The target is the putative RNA binding protein YcfA (HicA-like mRNA interferase family) from Stella humosa.

Target sequence: MKKGRDIVAVLLAHGFVLVRQKGSHRQYRAEIKGALRLVTLSCADNDEPAPGTLAAIVRQSALDRALFR

Starting minibinder sequence: MILTEEERRILRRILRTLERIQEILASLLVAVEEAIREIREEAERRGGGDEEVAREARARAERLEKIGEPLFDLQMIVNEKIKFIHRLLRAQ

All structures and binding outcomes described here were computed, not measured.

## Round 1: Leu29Gln + Gln75Arg

Leu29, on the binder's first helix, only grazed the target's Arg20, Gln27 and Leu38. Gln75, on the second helix, hydrogen-bonded to target Gln27 and Thr40. With both substitutions in place, the binder was predicted to bind about as well as before, so the starting design remained the baseline.

The binder's Gln29 hydrogen-bonded to target Gln27 and rested against Leu38, while Arg75 bonded to Thr40, Gln60 and the Leu38 backbone. Binder Glu65 lost its salt bridge to target Arg20, so gains and losses may have cancelled.

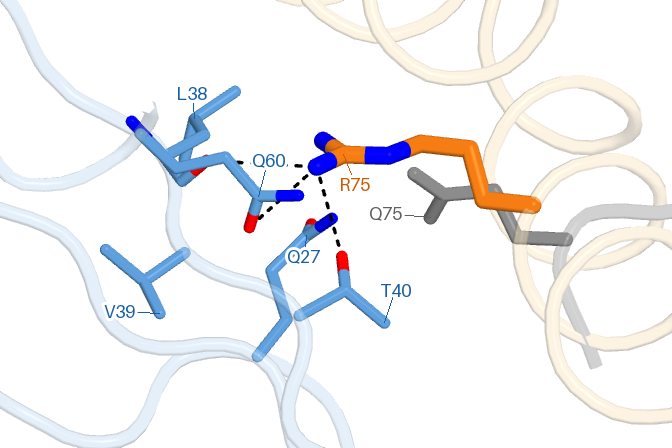
Gln75Arg near target Gln27, Leu38, Thr40 and Gln60, with the old side chain gray, the new one orange and target residues blue. These views use one predicted model apiece and draw its polar contacts as dashes; the text counts only contacts that most of the models share.

## Round 2: Phe72Gln

Phe72, on the binder's second helix, lay against the target's strand residues Arg20, Gln21, Lys22, His25 and Gln27. Replacing it with glutamine brought a large predicted loss relative to the baseline, and the substitution was dropped.

The variant could not be placed reliably on the target. Although those target residues are polar, their carbon stretches and the histidine ring can cradle an aromatic side chain, a fit that flexible glutamine probably could not reproduce.

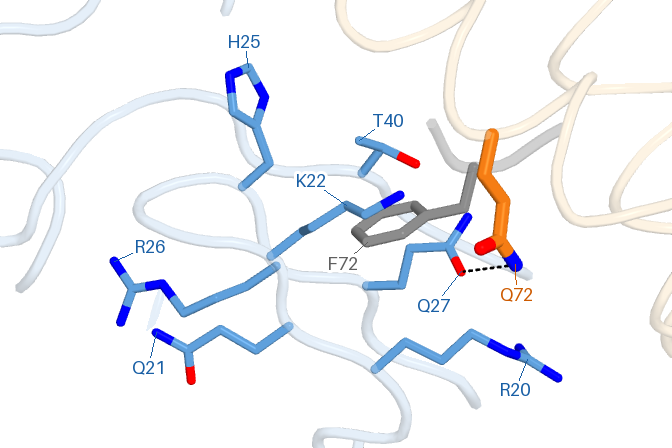
Phe72Gln beside target Arg20, Gln21, Lys22, His25 and Gln27.

## Round 3: Phe72Glu

The same binder ring, lying by target Arg20, Lys22 and His25, was next exchanged for a negatively charged glutamate. Binding-wise, the variant was predicted to be severely impaired, and Phe72 stayed.

Again, no dependable pose emerged. A charge complementary to Arg20 and Lys22 apparently could not replace the ring's broad surface.

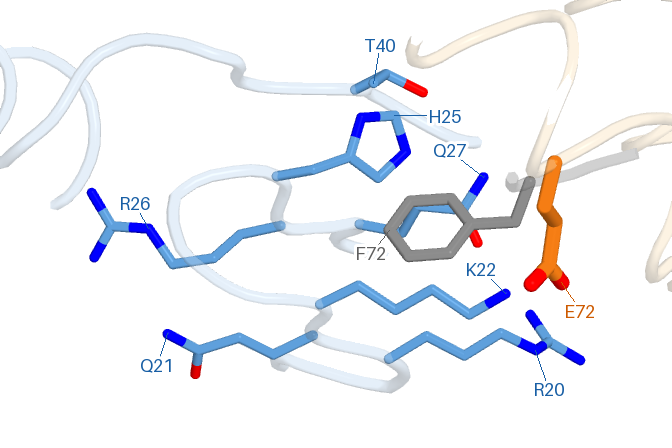
Phe72Glu among target Arg20, Gln21, Lys22, His25 and Gln27.

## Round 4: Glu33Trp + Met76Thr

Glu33, on the binder's first helix, formed salt bridges with target Arg20 and Arg29 and touched Leu36 and Leu38. Met76, on the second, leaned on target Lys22 and His25. Predicted affinity after these substitutions was essentially unchanged, and neither was kept.

The binder's Trp33 covered target Val19, Arg29, Leu36 and Leu38, while the shorter Thr76 reached only His25. Added nonpolar contact may have offset the missing salt bridges and the shorter reach.

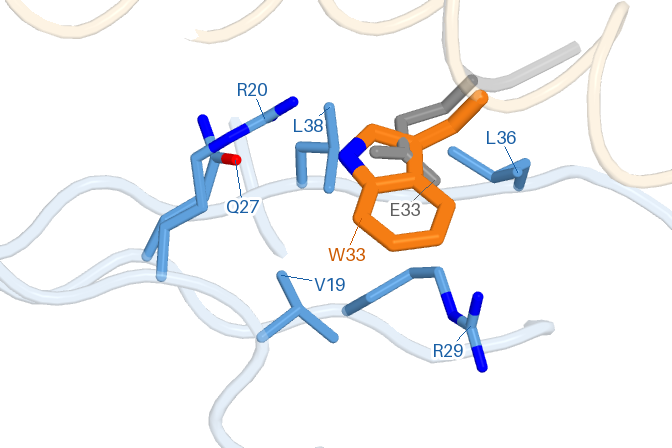
Glu33Trp near target Val19, Arg20, Arg29, Leu36 and Leu38.

## Round 5: Arg90Phe

Arg90, near the end of the binder's second helix, just brushed Pro51 in a target loop. With phenylalanine there, the binder was expected to bind less well, and the baseline stood.

Phe90 found no lasting partner, and binder His86 lost its contact with target Pro51. The swap may have disturbed this edge of the interface while leaving a hydrophobic ring exposed.

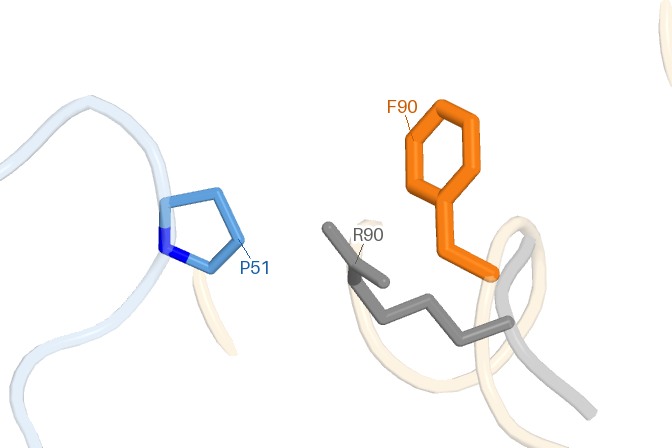
Arg90Phe with target Pro51.

## Round 6: Val30Gln

Val30, on the binder's first helix, sat against target Leu38. The glutamine variant showed a loss in computed binding relative to the baseline and was set aside.

Gln30 hydrogen-bonded to the backbone of target Leu36 but gave up the Leu38 contact. A compact nonpolar side chain probably suits this leucine patch better, since an amide must shed water to sit there.

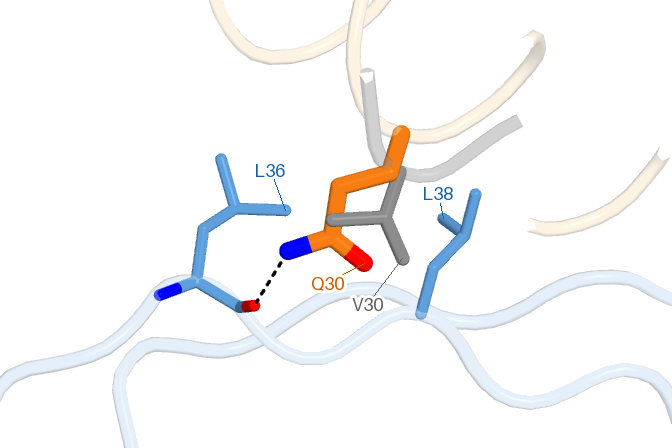
Val30Gln next to target Leu36 and Leu38.

## Round 7: Phe72Ile + Arg90Leu

This round replaced the binder's Phe72, nestled among the target's strands, and Arg90, at the fringe of target Pro51, with branched hydrophobic residues. Predicted binding was badly impaired, and both substitutions were discarded.

Leu90 did settle against Pro51, but Ile72 only skimmed target Arg20 and Gln27, and binder Gln75 lost its hydrogen bond to Gln27. The missing ring was the likelier cause, though the pair alone could not establish that.

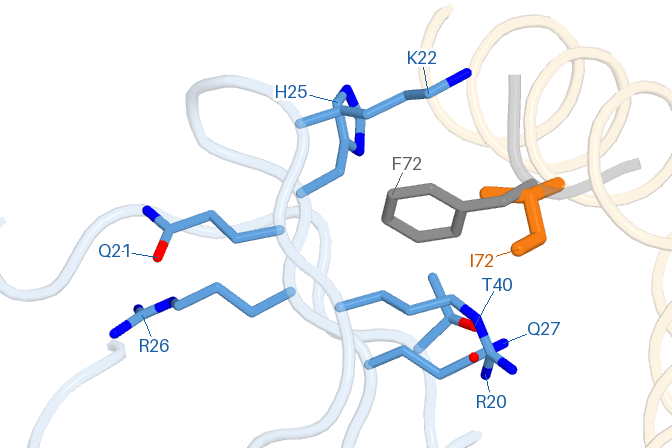
Phe72Ile near target Arg20, Gln21, Lys22, His25 and Gln27.

## Round 8: Phe72Ile

Here isoleucine alone replaced the binder ring that spanned target Arg20, Gln21, Lys22, His25 and Gln27. Computed affinity turned out far lower, leaving the baseline as it was.

No trustworthy pose was found. This substitution was therefore enough to cause a loss like the previous round's. Hydrophobicity alone seems insufficient here, and phenylalanine's size and flat shape probably matter.

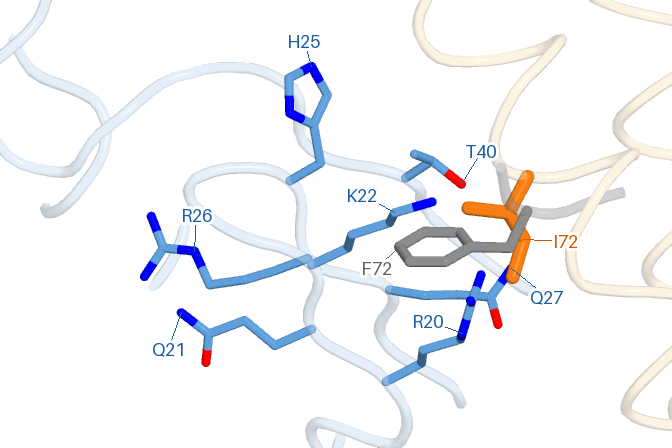
Phe72Ile, made alone, with target Arg20, Gln21, Lys22, His25 and Gln27.

## Round 9: Glu19Phe

Glu19, on the binder's first helix, had no consistent contact with the target. With Glu19Phe in place, the binder was predicted to bind better, and this design became the baseline.

Phe19 lay against target Gly52, where a loop leads into a helix, and binder His86 gained a contact with target Ala50. Glycine has no side chain, so it likely left an open stretch of backbone for the ring to cover.

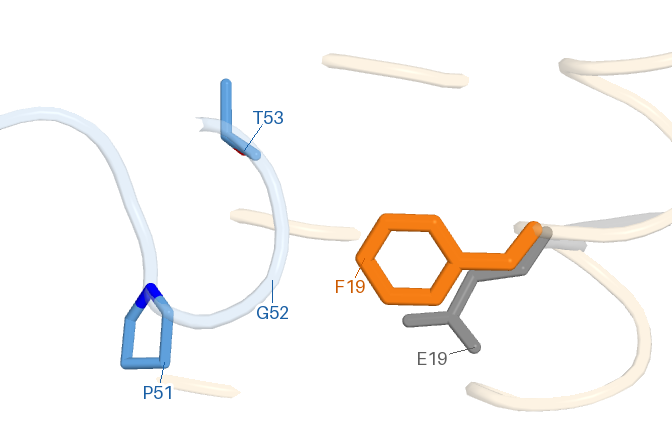
Glu19Phe by target Pro51, Gly52 and Thr53.

## Round 10: Ala26Asn + Gln75Asp

Ala26, on the binder's first helix, scarcely reached target Gln60, while binder Gln75 hydrogen-bonded to target Gln27 and Thr40. The pair produced a predicted gain over the baseline, and both substitutions were carried forward.

Asn26 hydrogen-bonded to the target's Leu38 backbone and pressed against Gln60. Asp75 kept a bond to Thr40 and exchanged Gln27 for His25. Nearby, the backbone of binder Met76 bonded to target His25, while binder Glu80 let go of it and Asn79 lost its bond to target Ser42. Short polar side chains may have made a better-fitting network, but neither substitution was tested alone.

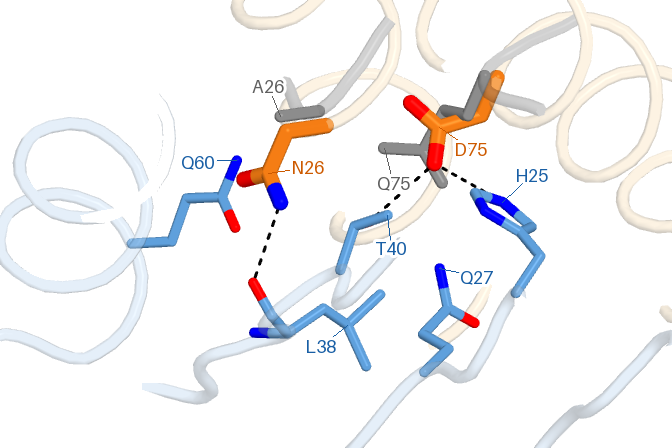
Ala26Asn + Gln75Asp with target His25, Gln27, Leu38, Thr40 and Gln60.

## Round 11: Ile10Thr + Arg40Glu

Neither Ile10 nor Arg40, both on the binder's first helix, had a persistent target contact in the baseline. Binding-wise, the variant was predicted to be about the same, and it was not adopted.

Thr10 and Glu40 also stayed clear of the target, which probably explains why even a charge reversal mattered so little.

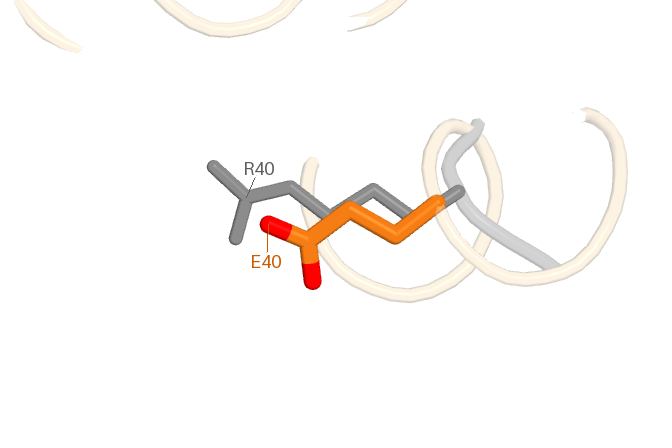
Arg40Glu, with no target residue close enough to be drawn.

## Round 12: Phe72Glu + Asp73Trp

The binder's Phe72 still rested on the target's strands, and its neighbor Asp73 formed a salt bridge with target Lys22. Modelled affinity after the two substitutions fell sharply, so the baseline was retained.

Glu72 formed a salt bridge with target Arg20, but binder Glu65 lost its own, and the rest of the ring's contacts disappeared. Trp73 did not engage the target. An aromatic residue one position along apparently could not stand in for Phe72.

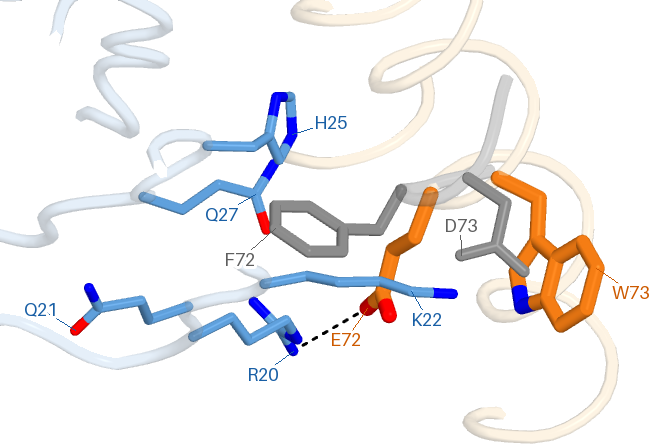
Phe72Glu + Asp73Trp beside target Arg20, Gln21, Lys22, His25 and Gln27.

## Round 13: Gln22Val + His86Asn

Gln22, on the binder's first helix, lightly touched Ala56 and Gln60 on the target's helix. His86, on the binder's second helix, contacted target Ala50 and Pro51 and hydrogen-bonded to the Pro51 backbone. With both replaced, the binder was predicted to bind better and became the new baseline.

Val22 hardly met Gln60 and Asn86 kept only a contact with Pro51, so their own interactions did not explain the gain. Binder Phe19, however, now extended onto target Thr53 and Ala56. The smaller side chains may have let that ring settle in, though their separate contributions are unknown.

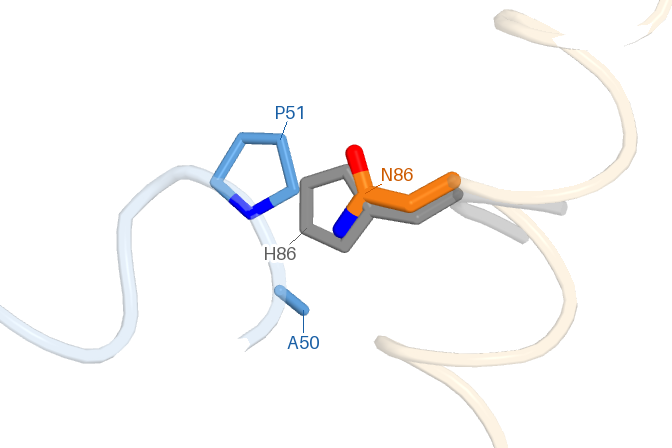
His86Asn next to target Ala50 and Pro51.

## Round 14: Val22Trp + Asn86Phe

The same binder positions then received large aromatic residues, replacing Val22 at the edge of target Gln60 and Asn86 against Pro51. The result was a predicted loss relative to the baseline, and Val22 and Asn86 stayed.

Trp22 reached target Thr40, Thr53 and Ala56, and Phe86 still touched Pro51, but binder Phe19 lost Ala56. Tryptophan may have competed with Phe19 for the same surface, although Phe86 could also have contributed.

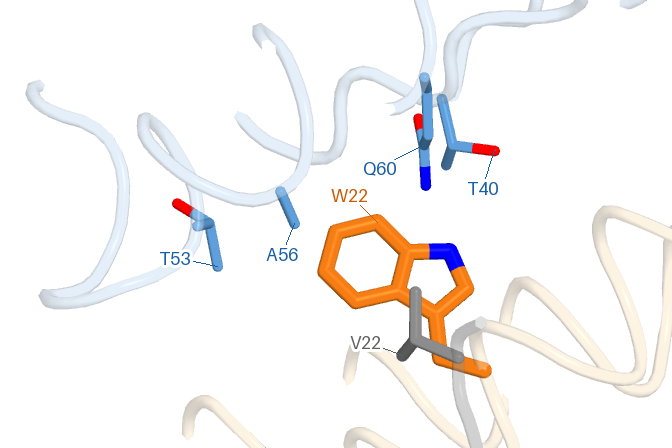
Val22Trp near target Thr40, Thr53, Ala56 and Gln60.

## Round 15: Glu65Asp

Glu65, on the binder's second helix, formed a salt bridge with target Arg20. Shortening it to aspartate left predicted binding about unchanged, and the baseline kept Glu65.

Asp65 made the same salt bridge, presumably because the long, flexible arginine could meet either acid.

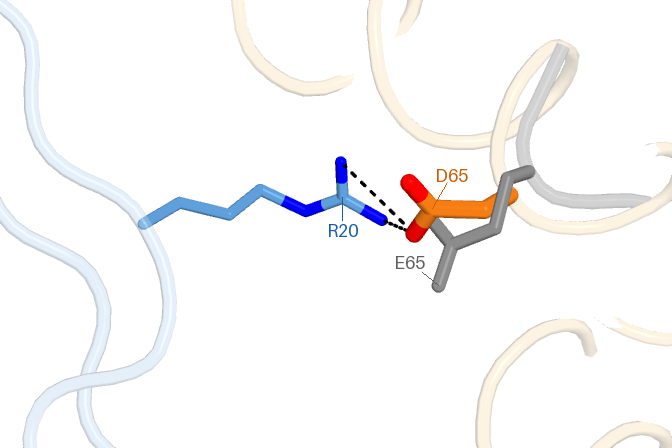
Glu65Asp with target Arg20.

## Round 16: Arg37Asn

Arg37, on the binder's first helix, formed a salt bridge with target Glu31 and touched Leu36, but also sat near the like-charged Arg29. Computed affinity with asparagine came out about level, and the substitution was not kept.

Asn37 gave up those contacts and hydrogen-bonded to target Arg29. The new bond and the relief from repulsion plausibly balanced what was lost.

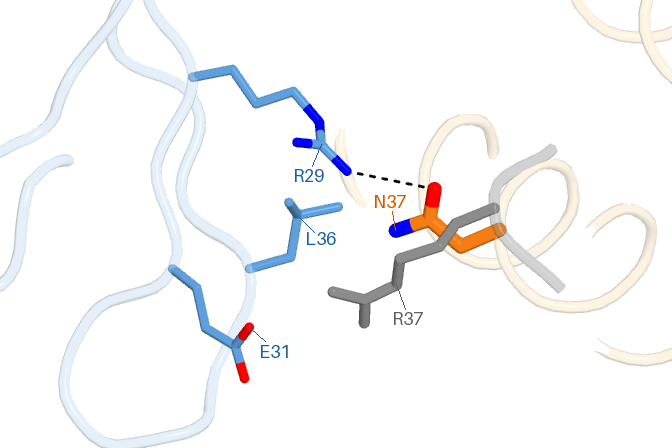
Arg37Asn among target Arg29, Glu31 and Leu36.

## Round 17: Asp75Gln + Met76Ala

The binder's Asp75 hydrogen-bonded to target His25 and Thr40, while Met76 lay against Lys22 and His25. With the original glutamine restored at 75 and alanine at 76, the binder was expected to bind worse, and the baseline held.

Gln75 kept Thr40 but not His25, and Ala76 kept His25 but not Lys22. Farther away, binder Phe19 slipped off target Thr53 and Ala56. A looser hold around His25 may have shifted the binder, but the loss cannot be assigned to either substitution.

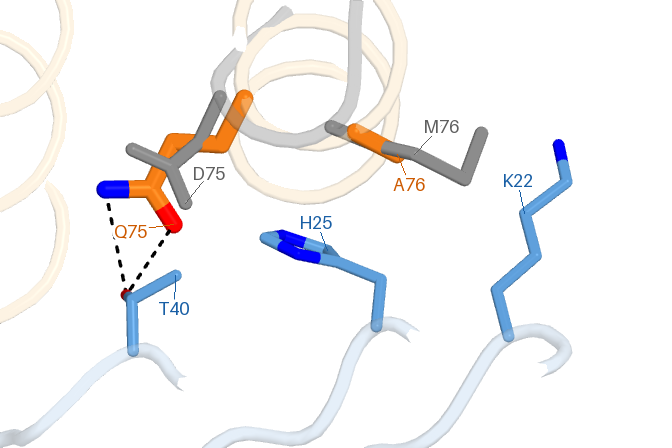
Asp75Gln + Met76Ala beside target Lys22, His25 and Thr40.

## What the predictions favor

The best design came from round 13 and carried Glu19Phe + Gln22Val + Ala26Asn + Gln75Asp + His86Asn. It was predicted to bind far better than the starting design, with a confidently modelled interface.

Final sequence: MILTEEERRILRRILRTLFRIVEILNSLLVAVEEAIREIREEAERRGGGDEEVAREARARAERLEKIGEPLFDLDMIVNEKIKFINRLLRAQ

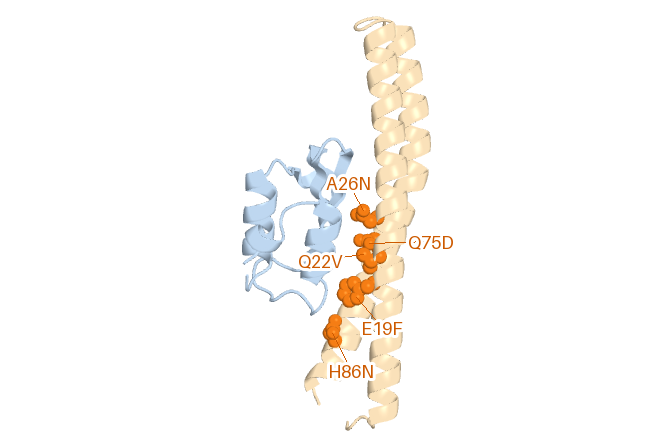
The final complex, with the target pale blue, the binder pale orange and the side chains that differ from the start as orange spheres.

The predictions favor an aromatic anchor on each binder helix. Phe72 covers the target's strands around Arg20, Lys22 and His25, and every variant lacking it fared far worse. Phe19 covers target Gly52, Thr53 and Ala56, and was the only substitution shown to improve predicted binding by itself.

Around these anchors, the favored binder has a small nonpolar Val30 against target Leu36 and Leu38, and short polar side chains at 26 and 75: asparagine for the target's Leu38 backbone, and aspartate for His25 and Thr40. Modest side chains at 22 and 86 also did well. The support for these last four positions comes only from paired substitutions.

Binder acids at 23, 33, 65 and 73 meet the target's Arg59, Arg29, Arg20 and Lys22, respectively. Some of these surrounding positions look forgiving, since aspartate served at 65 and tryptophan was tolerated at 33 alongside Met76Thr. Binder position 37 likewise accepted asparagine.

The predictions argue against glutamine, glutamate or isoleucine at binder position 72, glutamine at 30, phenylalanine at 90, bulky aromatics at 22 and 86 together, and giving up Asp75 and Met76 at once.